# Changing a nanobody's interface with a bacterial acetyltransferase

An isoleucine on a strand of the target, an acetyltransferase from Gammaproteobacteria, offers a hydrophobic foothold in a site made mostly of loops and dotted with charges. The starting nanobody meets this residue with CDR2, while CDR3 lies against a nearby loop. Nothing here is measured in a lab: both the structures and the verdicts are computed predictions.

Target sequence: MLIKKAVSLLQLLHSQVIYKFCMKSFGSKSRIISPMLIVNPKYIEIGRGVLIRDGLRLEVVDPQNDVVISIGDNVNIEQNCHIIGRVRVSIGDNVTITGNCSIVDVSHPYEDINDKTKIGQRISNVAQPVIIGDGTFIGFGSHISPGVTIGKHCVVGAGAVVTRSIPDYSVVAGIPAKIIKRFSFEDNEWINIAS

Starting nanobody: QVKLEESGGGLVQAGRSLRLSCAASEHLDSLASVGWFRQAPGKERESVAVIYLKISFTSYADSVKGRFTISRDNAKKTLYLQMNSLKPEDTAVYYCAAEDYERGGEYSWGQGTQVTVSS

Computed backbone of the complex, before any changes:
């Protein structure tokens, strides 16, 4: 217990020295532990009390705005997550992103079969920002597609692939993800959505 | 379902300005995004400018950055597009659109207003 507290303090101090200097903003009490890759951090804002665990890929490619990736306060991001932005990825306050998730606002056009550029090098010039609302929970191994807005207080089930925007107070699951529960304010309860 | 009605289109000389308006049947803050799209003859519909209402973020097409400005008046439930320094290539039908959460993220569209820019 005391050894874990000491390690956590050292990680905090290291993050507050390194990332506060590199990023556009990096809030107090935030830590990034052993990231795999951070690219173009001057386009990234991170709020207060954010904990990001091992293996993070946090990358801004071909930045289109002064702030491309924005992470709010009291956010937890677990191991091996990929967050890649070109236009805008916005993660709200009190969000939990569990391990092995991906959040990407970049898509790769494939339709022109005569273009000799490999698909991975083609980048859509259509803005497809990704927005995750306050208090939302993203289950392990989920993928959030370009152009998706997830509302506040949502739950994305483990392994889901979210390809459509999701209203506030919803539970989604599956590939592609579908709404399986919504909160009814009229009935003051969560209601199952018929499949 | 939100209903959208555009106005302000017309014929204008290159280099001049035009302002489009879009009246919505619902408060704008109840929508995921609102914006302007355009479709030129023989081309696909393209995004021009979009406001993402959950955050303070506005996206513009590269071709209109610095010339067009999207804005809104929440009290009047109205979206605007100020189009400055118009070029002949801006000629298109301009559509107001809103991303409606309750329709699974599908857009609701206005009927469109023609903008024609003469050289």
């Amino acid at each position: 217990m005391l050894i874990k507290k000491a390690v956590s303090l050292l990680q905090l101090l290291h993050s507050q020295v390194i990332y506060k200097f590199c990023m556009k903003s990096f809030g107090s009490k935030s830590r990034i532990i052993s990231p795999m890759l951070i690219v173009n951090p001057k386009y990234i804002e991170i709020g207060r009390g954010v904990l990001i665990r091992d293996g993070l890929r946090l990358e801004v490619v071909d930045p289109q705005n002064d702030v491309v990736i924005s992470i709010g306060d009291n956010v937890n991001i677990e191991q091996n997550c990929h967050i890649i932005g070109r236009v805008r990825v916005s993660i709200g306050d009190n969000v939990t992103i569990t391990g092995n998730c991906s959040i990407v606002d970049v898509s790769h056009p494939y339709e022109d079969i005569n273009d000799k550029t490999k698909i991975g090098q083609r980048i859509s010039n259509v803005a497809q920002p990704v927005i995750i609302g306050d208090g939302t929970f993203i289950g392990f191994g989920s993928h959030i597609s370009p152009g998706v807005t997830i509302g506040k207080h949502c739950v994305v089930g483990a392994g889901a692939v979210v390809t459509r925007s999701i209203p506030d107070y919803s539970v989604v699951a599956g590939i592609p993800a579908k709404i399986i529960k919504r909160f009814s304010f009229e009935d003051n309860e969560w209601i199952n959505i018929a499949s | 379902q939100v209903k959208l009605e555009e106005s302000g289109g017309g014929l204008v000389q290159a280099g001049r300005s035009l302002r489009l308006s879009c009246a919505a049947s619902e408060h704008l803050d109840s929508l995921a995004s609102v914006g302007w799209f355009r479709q030129a003859p023989g081309k696909e519909r393209e995004s021009v400018a979009v406001i993402y209402l959950k955050i303070s973020f506005t996206s513009y097409a590269d071709s209109v950055k610095g010339r067009f400005t999207i804005s809104r008046d929440n009290a009047k439930k109205t979206l605007y597009l100020q189009m400055n320094s118009l070029k002949p290539e801006d000629t298109a039908v301009y559509y107001c659109a809103a991303e409606d959460y309750e329709r699974g993220g599908e857009y609701s569209w206005g009927q469109g207003t023609q903008v024609t820019v003469s050289s």

Residues are numbered sequentially along each chain, not by an antibody scheme. Each variant is made from, and compared with, the working design, which is the best so far.

1. G105V adds a branched side chain to a CDR3 glycine that grazes target S165. The variant comes out behind in the prediction and is dropped. The valine finds no lasting contact, so it probably restricts the loop and gives nothing in return.

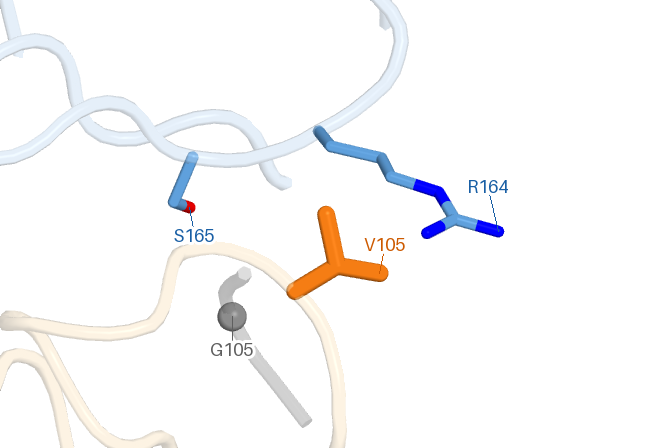
G105V near target R164 and S165, with the old residue in gray, the new one in orange and target residues in blue. In every panel, a dashed line is a polar contact in that particular model; a bond that most other predictions lack is treated as absent in the text.

2. G104R changes the neighboring glycine, which brushes target R164 and S165. This is predicted to be very harmful, and the glycine stays. The nanobody can no longer be placed reliably, perhaps because a long, positive side chain lacks room or is repelled by target R164.

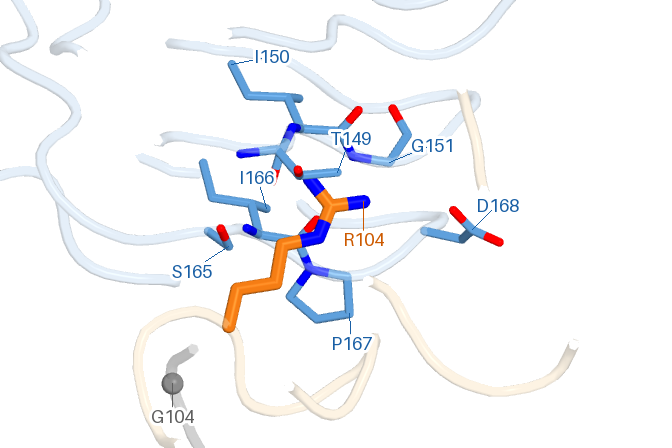
G104R laid onto the working design's pose, near target T149 and S165 to D168.

3. G104P puts proline at the same lightly touching position. It falls far behind in the prediction, again with no trustworthy binding arrangement. When such different replacements both fare badly, glycine's small size or backbone freedom is the likely requirement.

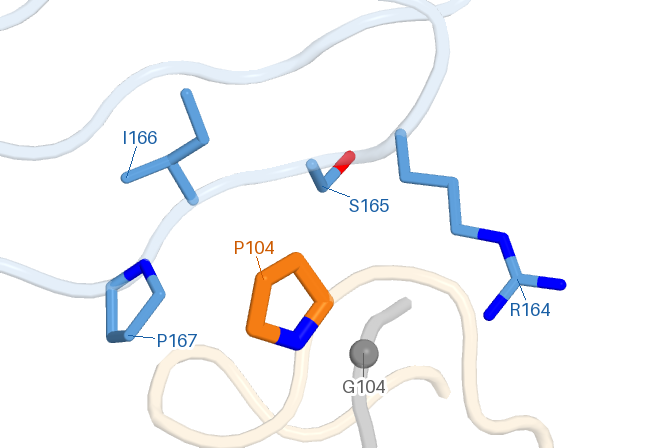
G104P laid onto the working design's pose, beside target R164 to P167.

4. Y52L and S59I alter CDR2, where the tyrosine rests on target P129 and I131 and the serine just reaches target A127. The pair is predicted to be harmless but no improvement, and is not kept. L52 retains the tyrosine's partners and adds target R88, I59 meets target V87 and P129, and the nanobody framework reaches target N125 and V126. However, binder I55 loses target S90 and binder F57 loses target V87, so gains and losses may cancel.

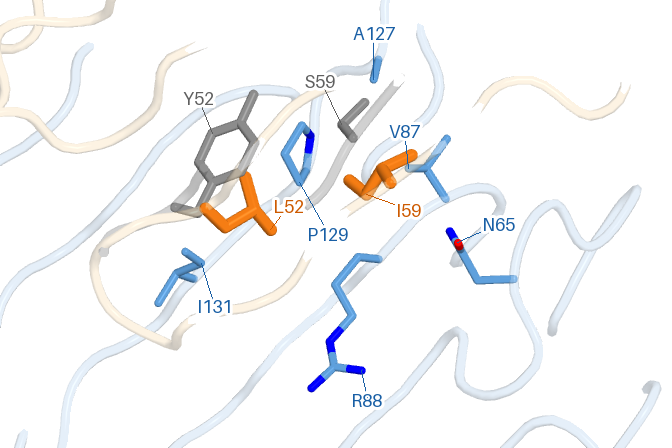
Y52L and S59I with target V87, R88, A127, P129 and I131.

5. I55L and Y101M change a CDR2 isoleucine lying against target R88, S90 and I131, and a CDR3 tyrosine lying against target I166 and P167. The prediction puts this variant far behind and yields no dependable placement. Both replacements are hydrophobic, which suggests that shape matters too, though neither can be blamed individually.

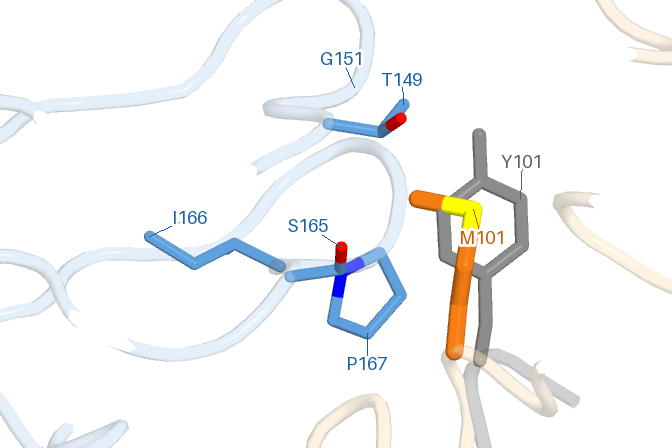
Y101M near target T149, I166 and P167.

6. Y52L and G105Y replace the tyrosine on target P129 and I131 and the glycine beside target S165. Together they are predicted to be very harmful, leaving the binding geometry uncertain. Variants 1 and 4 cast suspicion on added bulk at binder position 105, although S59I could have masked a cost of Y52L earlier.

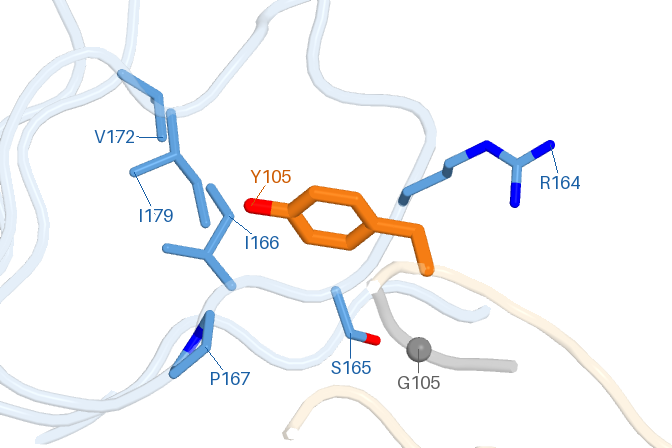
G105Y near target R164 to P167, V172 and I179.

7. Y52N and K54N put short amides in place of that same tyrosine and of a CDR2 lysine that forms a salt bridge with target D168. The variant comes out far behind, with no reliable predicted complex. Removing a hydrophobic surface and a charge pair at once plausibly leaves CDR2 too little to hold on with.

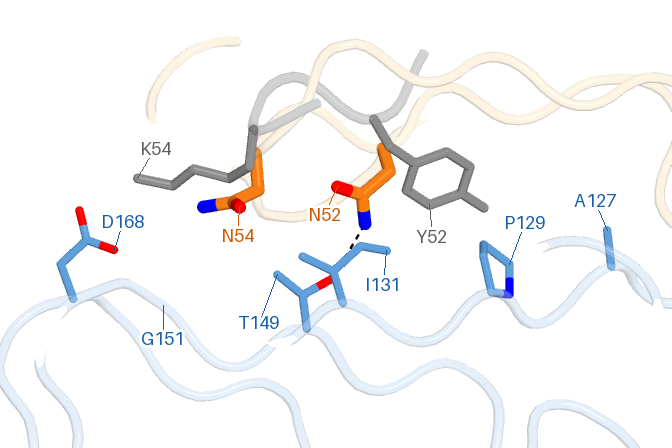
Y52N and K54N with target P129, I131 and D168.

8. Y52M and K54H revisit the tyrosine on target P129 and I131 and the lysine paired with target D168. The predicted harm is again large, and the nanobody's position is unresolved. Methionine lacks the flat ring, and histidine is shorter than lysine and mostly uncharged; either difference could be responsible.

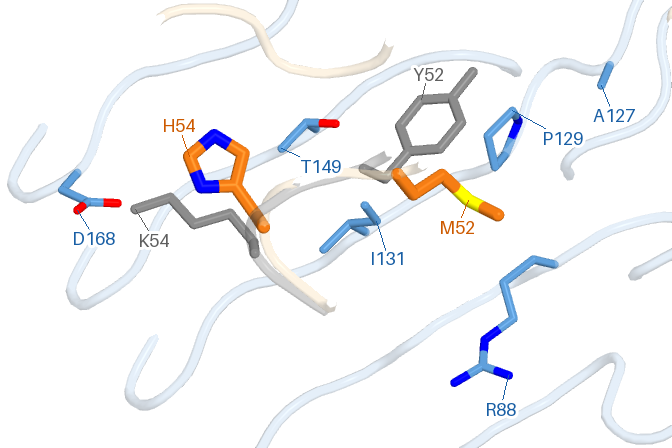
Y52M and K54H with target R88, P129, I131 and D168.

9. I55Y enlarges the side chain that sits against target R88, S90 and I131. It lands far behind in the prediction, so the starting sequence remains the working design. No credible placement emerges to explain this, but the ring may be too large for the space.

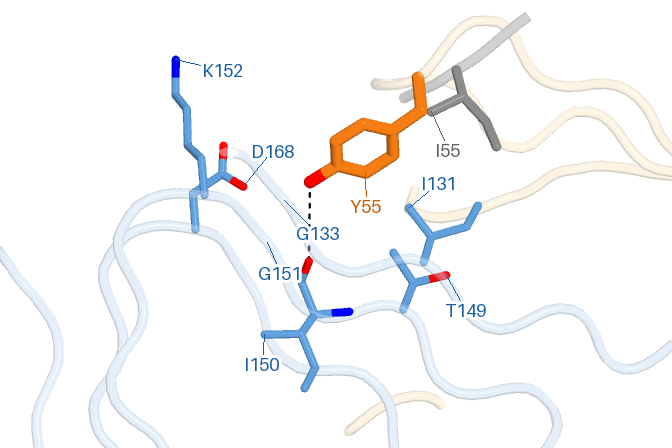
I55Y near target I131, G133, T149 to K152 and D168.

10. D100H replaces a CDR3 aspartate that has no consistent contact with the target. The change is predicted to be harmful and is set aside. Histidine makes no steady contact either, so contacts do not explain the result; an effect on loop shape or charge is possible.

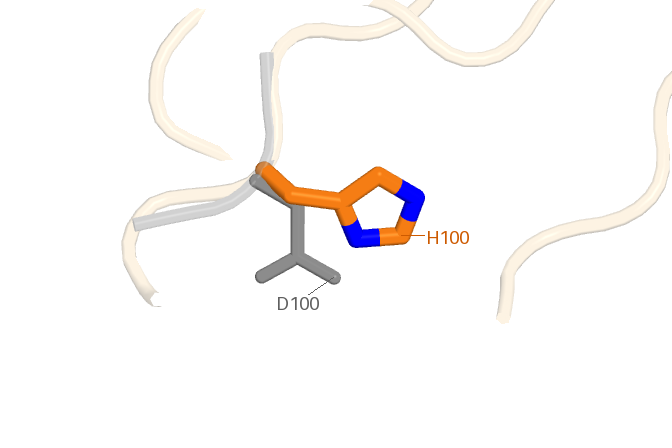
D100H, with no target residue close enough to draw.

11. L53T and K54I change a CDR2 leucine with no regular target partner and the lysine that pairs with target D168. This variant trails the working design in the prediction. T53 stays out of the interface, while I54 leans on target I131 and T149. That packing may not repay the lost salt bridge, though L53T could carry its own cost.

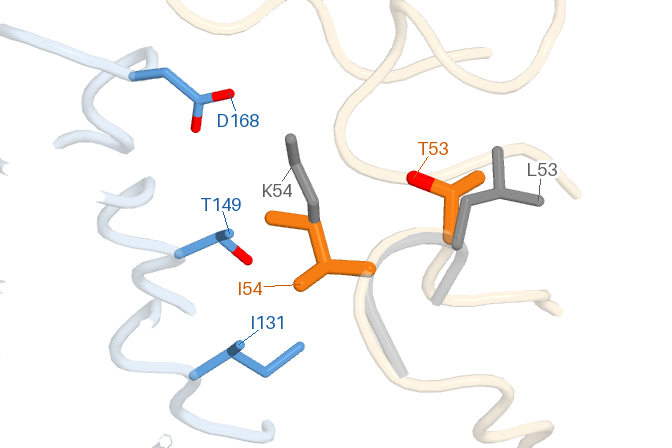
L53T and K54I near target I131, T149 and D168.

12. I55V and Y101Q trim the isoleucine on target R88, S90 and I131 and replace the tyrosine on target I166 and P167. The pair comes out ahead in the prediction and enters the working design. V55 keeps only target I131, while Q101 lies against target T149 and hydrogen bonds to the backbone of target I166. In the binder framework, E46 now touches target N125, and S47 hydrogen bonds to the target backbone at N125 and A127. Glutamine's amide suits an exposed loop backbone, and the smaller valine may let the nanobody settle differently, but neither change is tested alone.

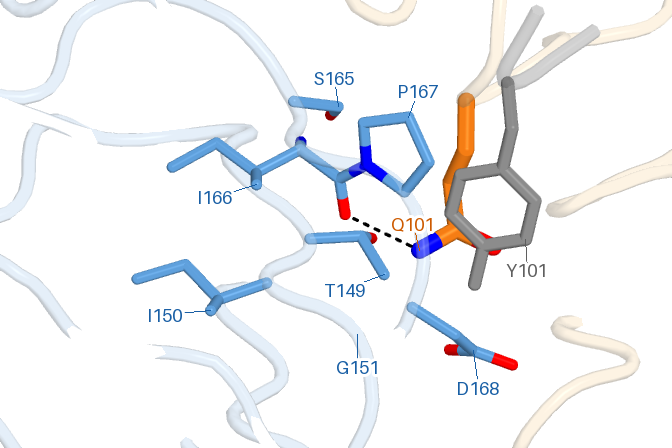
Y101Q with target T149 to G151 and S165 to D168.

13. F57K replaces a CDR2 phenylalanine that, in the new working design, covers target N65, V87, R88 and P129. It is predicted to be very harmful and is discarded. The complex has no convincing arrangement, probably because lysine gives up the ring's broad packing and brings a positive charge near target R88.

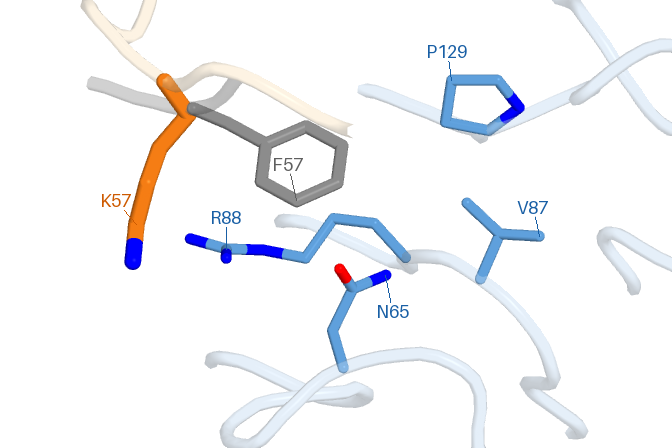
F57K laid onto the working design's pose, with target N65, V87, R88 and P129.

14. S59F puts an aromatic ring where serine only skims target V87 and A127. The variant comes out far ahead in the prediction and becomes the working design. F59 now sits snugly against both residues, likely burying a hydrophobic patch that serine is too small and polar to cover. Isoleucine also reaches target V87 in variant 4, but its effect there cannot be separated from Y52L.

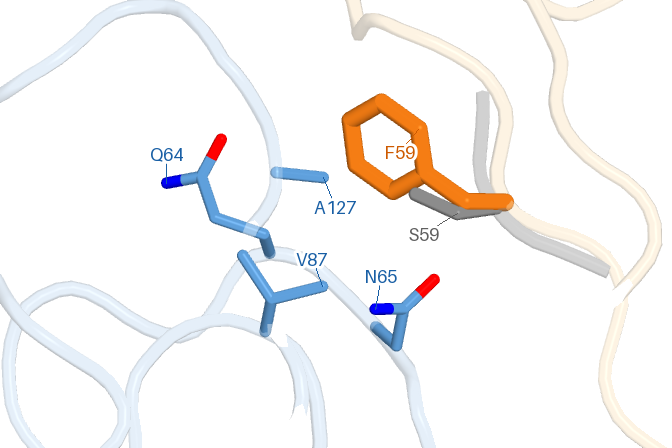
S59F with target Q64, N65, V87 and A127.

15. F57W enlarges the ring that now contacts target N65, V87 and R88. The prediction places it behind, so phenylalanine stays. W57 keeps target R88 and reaches P129 but gives up N65 and V87, and binder S47 loses its contact with target V126. The larger ring seems to fit differently and shift the surrounding interface.

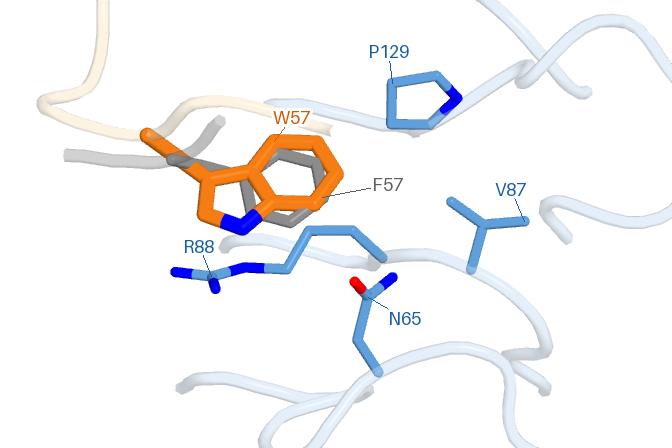
F57W with target N65, V87, R88 and P129.

The best design overall carries I55V, S59F and Y101Q. It comes out far ahead of the starting nanobody, and its interface is predicted with confidence.

Final nanobody: QVKLEESGGGLVQAGRSLRLSCAASEHLDSLASVGWFRQAPGKERESVAVIYLKVSFTFYADSVKGRFTISRDNAKKTLYLQMNSLKPEDTAVYYCAAEDQERGGEYSWGQGTQVTVSS

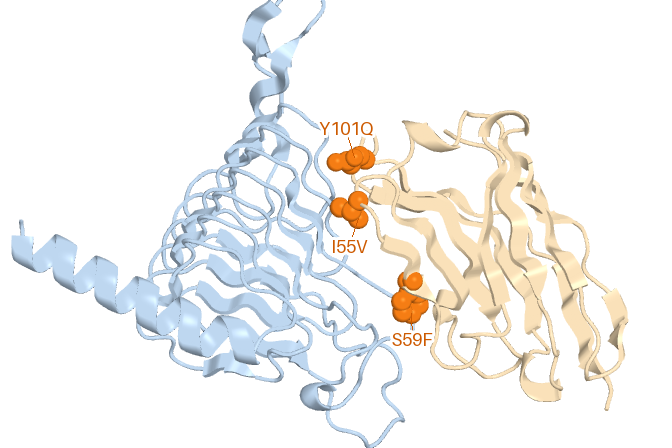
The whole final complex, with the target in pale blue, the nanobody in pale orange and side chains that differ from the start as orange spheres.

Against this target, the predictions favor a hydrophobic CDR2 face with closely matched side chain sizes. Binder Y52 covers target P129 and I131, a compact V55 meets target I131, and F57 spans target N65, V87 and R88. Phenylalanine at binder position 59, over target V87 and A127, gives the clearest gain from a single change.

Around that face, the favored contacts are largely polar. In CDR3, Q101 hydrogen bonds to the backbone of target I166, E99 bonds to target S165, and E102 forms a salt bridge with target R182. The backbones of binder R103 and G104 bond to target R164 and S165, while framework S47 and K65 add bonds to the target backbone.

The predictions favor keeping binder G104, G105 and D100, and avoiding tyrosine at binder position 55 and lysine or tryptophan at 57. Replacing binder K54 also looks risky, with less certainty: it is never changed alone, and its salt bridge is not among the final design's steady contacts.